Substitutions in a nanobody directed at an Asp23/Gls24 family protein

The target, an Asp23/Gls24 family envelope stress response protein from Bacillota, or possibly one domain of it: MASSNKQDLSNKDTYQSVISSIACGVASQVEGVASVSYEVGYNGPAFTPSRKKRTSAITVTLMDDMATIDIAINVYYGYVIPQVVCDMQEQIKQAVESSTYYKVKAINVFVAGVVFND

The starting nanobody: EVQLQASGGGLVQAGGSLRLSCAASGRTSNIKTMAWFRQAPGKEREFVTAISLVTGYTSYTDSVKGRFTISRDNAKNTVYLEMNSLKPEDTAVYYCATDRRPLGRSRNRPELYDYWGQGTQVTVSS

Modelled complex:
Amino acid sequence: MASSNKQDLSNKDTYQSVISSIACGVASQVEGVASVSYEVGYNGPAFTPSRKKRTSAITVTLMDDMATIDIAINVYYGYVIPQVVCDMQEQIKQAVESSTYYKVKAINVFVAGVVFND
Amino acid sequence: EVQLQASGGGLVQAGGSLRLSCAASGRTSNIKTMAWFRQAPGKEREFVTAISLVTGYTSYTDSVKGRFTISRDNAKNTVYLEMNSLKPEDTAVYYCATDRRPLGRSRNRPELYDYWGQGTQVTVSS
């Protein structure tokens, strides 16, 4: 049944995009998270369409019914970074698992830097 | 400014259920977090549960996890607390509160919440 396999691959690309969108939107609404970006100290929108080297600060890997999410963030000065990361991981996990059929296997967080509120 | 009206308290036997409501009015577009706190006689006000009004994320203190459910109705600007399997130690005045900051580590610090409702008494008899 070749058409079923082709439909499955198309759905997988769609779910990767959906999960990335959920993760980005949720991360930006966690206390202490300043931005979703690999750029050190960045304090702007998560997506930078003019950068050809980088398309997203979020990568979603799907295997079976499990999702692994790699995400880069900047944190506001004055927050305890491990606690911000933990809060973000919990909020993303809940959002993904309530909105999709996937379970979250891991959320790997890269903290690119700190944003100062001067 | 935001005004909060908490209601739905009462007297129930242990094992019983209650549903609390917190209706928000005023400039509700600025708030991002709503929470329930409770205060038993002679004790400090303690965090019970919170919900992100933006993402729907919910957080619960350990002692109520699995028994209490927070939810919201965006059309009514109302947050609900469904309380099941109530125990005498749940006896307290329950307060709803709102905050303009995203939900995070500050959720359990009553001094950081901008607006507070009137309390509603919950009494659970043994």
């Amino acid at each position: 049944m070749a058409s079923s396999n082709k439909q499955d691959l198309s759905n997988k690309d769609t779910y990767q995009s959906v999960i990335s969108s959920i993760a980005c939107g949720v991360a930006s609404q966690v206390e202490g998270v300043a931005s979703v970006s690999y750029e050190v100290g960045y304090n702007g929108p998560a997506f930078t369409p003019s950068r050809k080297k980088r398309t997203s600060a979020i990568t979603v890997t799907l295997m079976d019914d499990m999702a692994t999410i790699d995400i880069a963030i900047n944190v506001y000065y004055g927050y305890v970074i491990p606690q911000v990361v933990c809060d973000m991981q919990e909020q993303i996990k809940q959002a993904v698992e309530s909105s999709t059929y996937y379970k979250v296997k891991a959320i790997n967080v890269f903290v690119a830097g700190v944003v100062f509120n001067d | 400014e935001v005004q909060l009206q908490a209601s739905g308290g009462g007297l129930v036997q242990a094992g019983g259920s209650l549903r609390l409501s917190c209706a928000a009015s005023g400039r509700t577009s600025n708030i991002k977090t709503m929470a329930w706190f409770r205060q038993a006689p002679g004790k400090e006000r303690e965090f019970v549960t919170a919900i992100s009004l933006v993402t729907g994320y919910t957080s619960y203190t350990d002692s109520v996890k699995g028994r209490f459910t927070i939810s919201r109705d965006n059309a009514k600007n109302t947050v609900y607390l469904e309380m099941n399997s109530l125990k005498p130690e749940d006896t307290a005045v329950y307060y709803c509160a709102t905050d303009r900051r995203p939900l995070g580590r500050s959720r359990n610090r009553p001094e950081l919440y901008d607006y507070w409702g009137q309390g509603t008494q919950v009494t659970v008899s043994s």

The site comprised target residues Q29, Q83, D87, E90, Q91 and Q94 in helices, and V30, E31, Y79 and V80 in loops. The binder approached it with CDR2 and CDR3. Numbering runs sequentially along each chain, without an antibody scheme. All structures and effects described here were computed, and none was measured. Each variant was built on the current lead, initially the starting nanobody, and every substitution was in the binder.

1. In Y57->G + R107->Q, the CDR2 tyrosine had rested against target Q91 and Q94, while the CDR3 arginine had no consistent partner. The model suggested that the pair left affinity far lower than before. No reliable complex emerged. Glycine removed the whole ring, a plausible loss of packing, although the second substitution may have contributed.

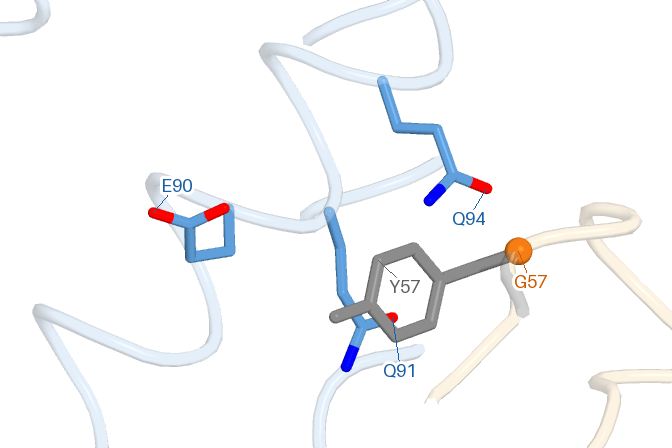
Y57->G overlaid on the earlier pose near target E90, Q91 and Q94, with the old side chain gray, the new residue orange and target residues blue. Each close-up shows one of several predicted models, with close polar atoms joined by dashes; some don't hold up in repeat predictions, and the text doesn't count them.

2. L103->N + S106->K altered CDR3. The backbone of L103 had hydrogen-bonded to target Q91 and to the backbone of target E31, and S106 had also bonded to E31. Computationally, this variant bound very unfavorably compared with the current lead. Its placement was uncertain. Asparagine could in principle keep the backbone bonds, so a change in loop shape or the bulk of lysine may have interfered.

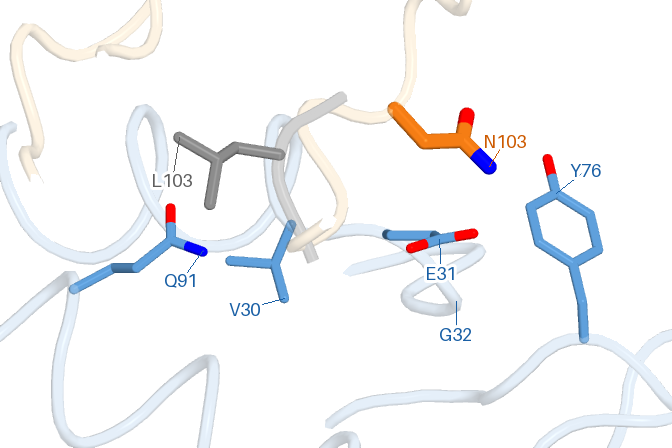
L103->N overlaid on the earlier pose near target V30, E31 and Q91.

3. P102->R + R107->E replaced a CDR3 proline that lay against target Q29 and V30, and an arginine without steady contacts. The predicted effect on binding was strongly negative, and the model settled on no pose. Losing proline may have loosened the loop, and the new glutamate may have been unwelcome at an acidic site.

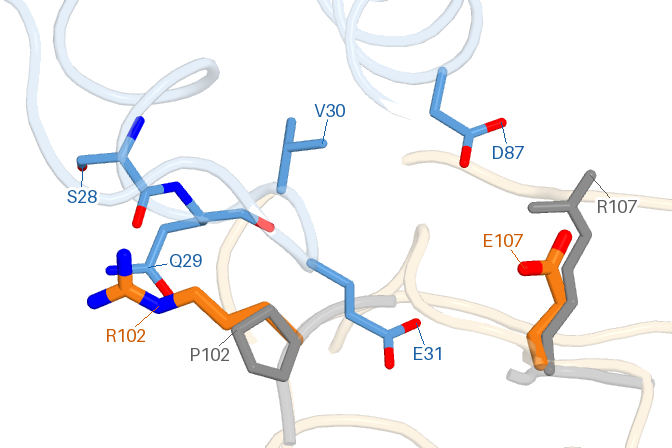
P102->R + R107->E overlaid on the earlier pose, with target Q29, V30, E31 and D87.

4. Y57->F + T58->I changed the ring lying on target Q91 and Q94, and its neighbor, whose backbone bonded to Q94. The modelled complex bound much less tightly than that of the current lead and lacked a dependable geometry. Both substitutions removed a hydroxyl, which may have mattered on this polar helix face, but their effects could not be separated.

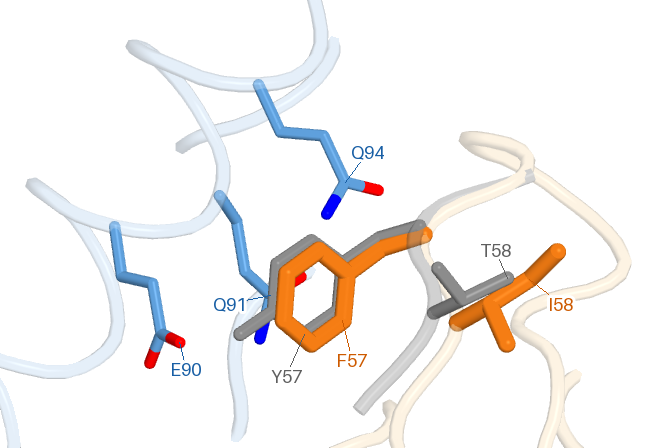
Y57->F + T58->I beside target E90, Q91 and Q94.

5. Y57->N + P102->N replaced the residues packed against target Q91 and Q94 and against Q29 and V30, respectively. Set against the current lead, the variant's predicted binding was far inferior. No contacts could be assigned with confidence. Asparagine can hydrogen-bond to glutamine, but probably supplied neither the broad surface of tyrosine nor the rigidity of proline.

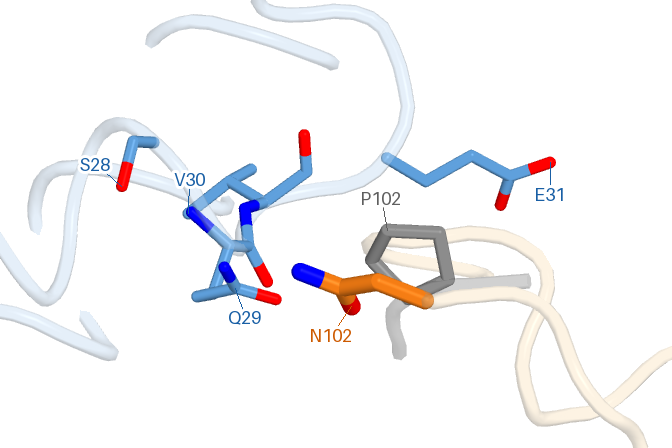
P102->N overlaid on the earlier pose near target Q29, V30 and E31.

6. I31->L + R100->E involved CDR1 and CDR3 residues that made no steady contact with the target. The model suggested higher affinity than before, and this variant became the current lead. Neither new residue engaged the target, but binder P102 gained packing against target E31, while binder R105 lost its packing against target D87. An indirect adjustment of CDR3 was possible, though the contacts did not clearly explain the gain.

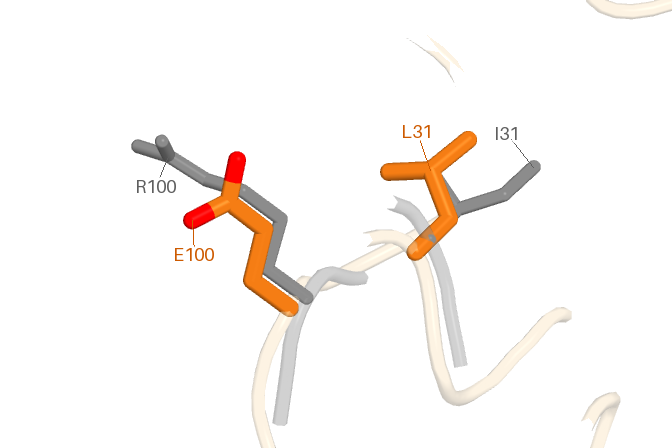
I31->L + R100->E, with no target residue close enough to be drawn.

7. In T58->I + P102->E, the threonine backbone had bonded to target Q94, and the proline had touched Q29, V30 and E31. Computationally, the variant compared very unfavorably with the current lead, and no trustworthy pose resulted. Loss of the proline ring was again a likely factor, perhaps aggravated by placing a carboxylate near target E31. T58->I remained a suspect too.

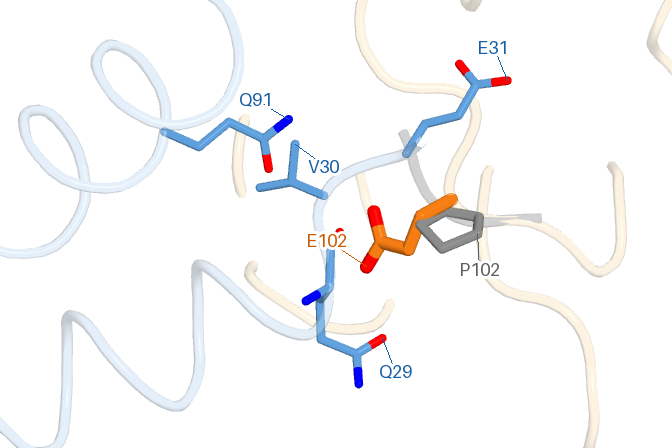
P102->E overlaid on the earlier pose near target Q29, V30, E31 and Q91.

8. T33->A + S106->G shortened a CDR1 residue with no regular target partner and the serine bonded to target E31. The computed effect on binding was strongly negative, leaving the interface undefined. Glycine lacks serine's hydroxyl, but T33 might equally have supported the binding loops from within the nanobody.

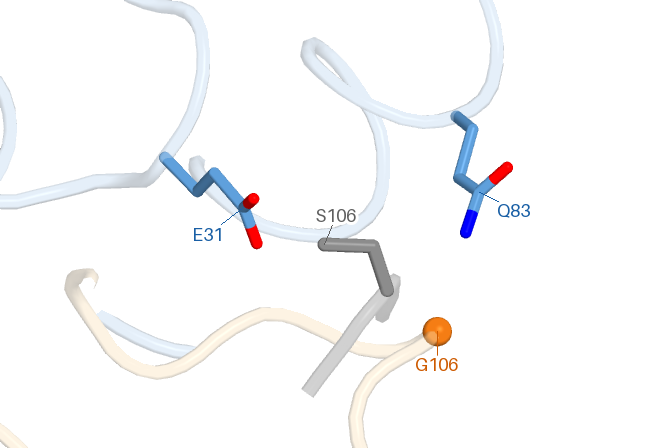
S106->G with target E31 and Q83.

9. V54->L + S106->A changed a CDR2 valine lying against target Q29, along with the serine bonded to E31. The complex was predicted to be far weaker than that of the current lead, and its arrangement was unresolved. The longer leucine may have fitted poorly against Q29, with an unknown contribution from the missing hydroxyl.

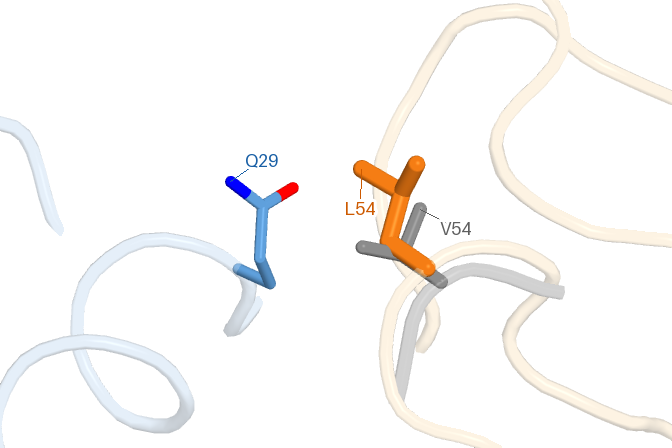
V54->L beside target Q29.

10. S106->G + N108->V replaced the same serine, the partner of target E31, and a CDR3 asparagine without lasting contacts. Predicted binding was about the same as that of the current lead, which was retained. Neither new residue touched the target consistently. The serine's bond thus appeared dispensable in this setting, unless valine compensated indirectly, so its loss alone was a doubtful explanation for variants 2, 8 and 9.

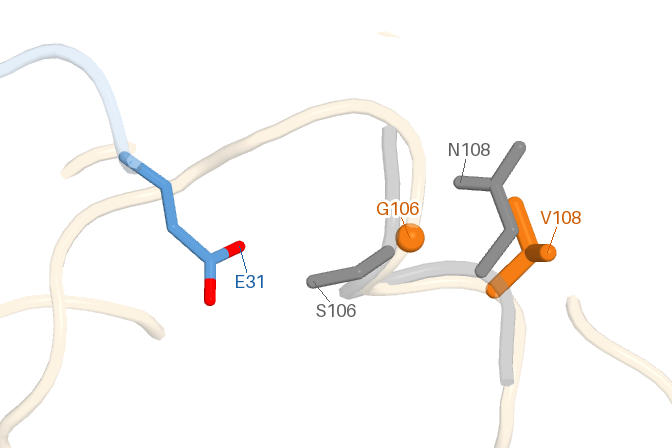
S106->G + N108->V with target E31.

11. Y57->D + G104->N replaced the tyrosine on target Q91 and Q94 and a CDR3 glycine that only grazed E31, D87 and Q91. The model suggested much lower affinity and could not place the binder reliably. Aspartate exchanged a broad ring for a small charged group near target E90, and any side chain at binder position 104 may have crowded the loop.

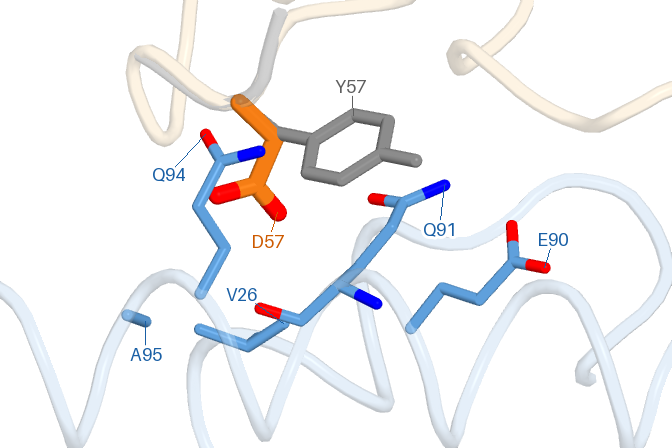
Y57->D overlaid on the earlier pose near target E90, Q91 and Q94.

12. N30->S + D99->L changed CDR1 and CDR3 residues with no steady target contacts. Computationally, the variant bound favorably compared with the current lead, and took its place. The new residues made no steady contacts either, but the binder's arginines changed partners. R101 gained packing and a salt bridge with target E31, and the R105 backbone bonded to E31. Salt bridges that the previous lead had made from R105 to target E90 and from R107 to E31 disappeared. Removing the aspartate may have freed R101 or reshaped CDR3, though neither substitution was tested alone.

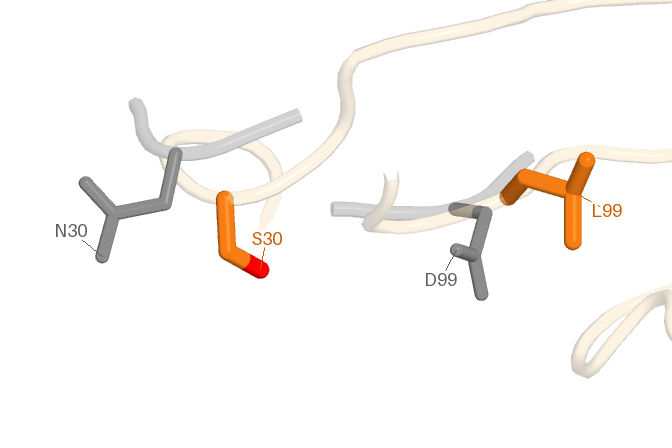
N30->S + D99->L, with no target residue near enough to be shown.

13. Y57->N + G104->P again altered the tyrosine against target Q91 and Q94 and the glycine at the edge of E31, D87 and Q91. The predicted effect was strongly negative, with no credible pose. Besides the lost ring, proline may have distorted the backbone next to binder L103 and its hydrogen bonds.

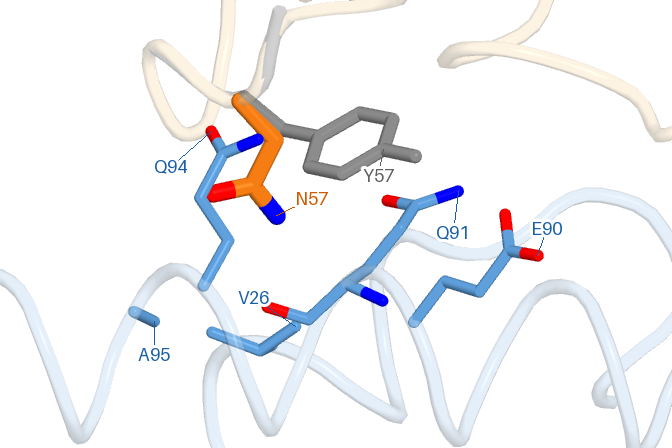
Y57->N overlaid on the earlier pose near target E90, Q91 and Q94.

14. Y57->I + P102->I replaced the rings that met target Q91 and Q94 and target Q29, V30 and E31. The modelled complex bound far less tightly than that of the current lead, and its contacts were uncertain. Hydrophobicity alone seemed insufficient at one or both positions, where shape probably mattered.

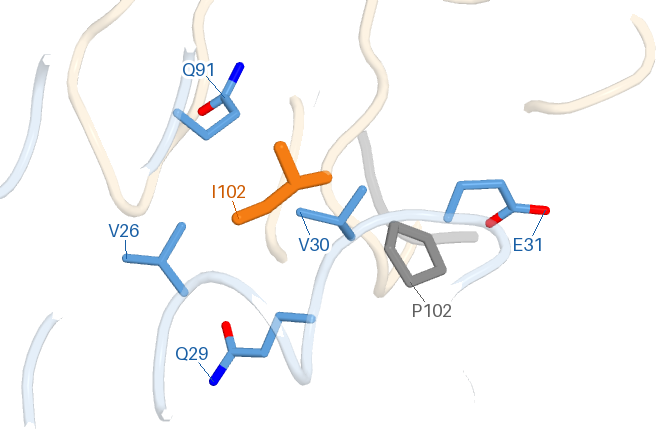
P102->I with target Q29, V30, E31 and Q91.

15. In S106->G + N108->I, the serine now bonded to target E31 through both backbone and side chain, while the asparagine had no steady partner. Against the current lead, predicted binding was far inferior, and no convincing complex formed. The contrast with variant 10 could reflect the larger isoleucine or a greater reliance on S106 in the rearranged loop.

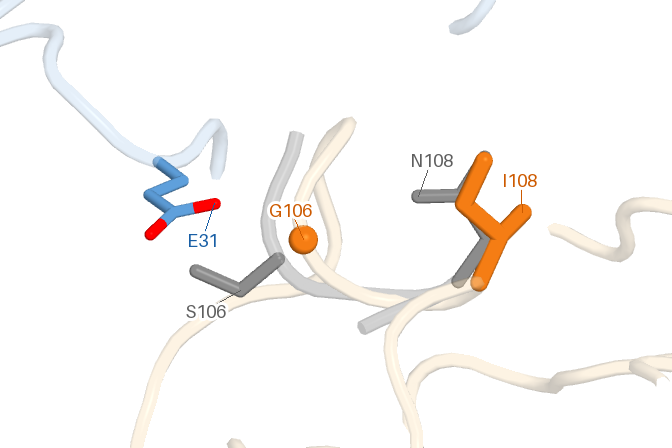
S106->G + N108->I with target E31.

The best design was variant 12, carrying N30->S + I31->L + D99->L + R100->E. It was predicted to bind far better than the starting nanobody, with a confidently modelled interface.

Its sequence: EVQLQASGGGLVQAGGSLRLSCAASGRTSSLKTMAWFRQAPGKEREFVTAISLVTGYTSYTDSVKGRFTISRDNAKNTVYLEMNSLKPEDTAVYYCATLERPLGRSRNRPELYDYWGQGTQVTVSS

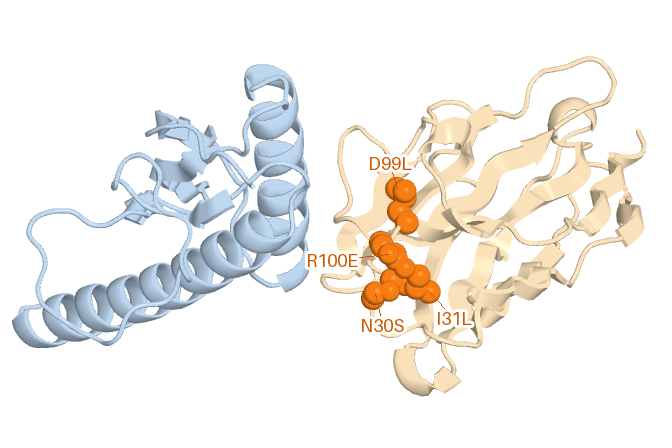
The final complex, with the target pale blue, the binder pale orange and side chains that differ from the start as orange spheres.

The predictions favored a binder that paired close packing on the target's glutamines with positive charge toward its acidic residues. In CDR2, V54 and T55 offered compact side chains to target Q29, Y57 laid an aromatic ring on Q91 and Q94, and the T58 backbone bonded to Q94. In CDR3, P102 fitted against target Q29, V30 and E31, while binder R101 and R107 formed salt bridges with target E31 and D87, respectively. Target E31 also bonded to the small polar S106 and to the backbones of L103 and R105. Those backbones further bonded to target Q91 and D87, respectively, and R105 lay against target Y79.

The predictions argued against replacing binder Y57 or P102, adding a side chain at G104, or putting isoleucine at T58, and suggested caution at V54, L103 and S106. Because substitutions always came in pairs, each of these preferences remained an inference. Both predicted gains came from changing residues outside the contact surface while leaving the contacting side chains in place.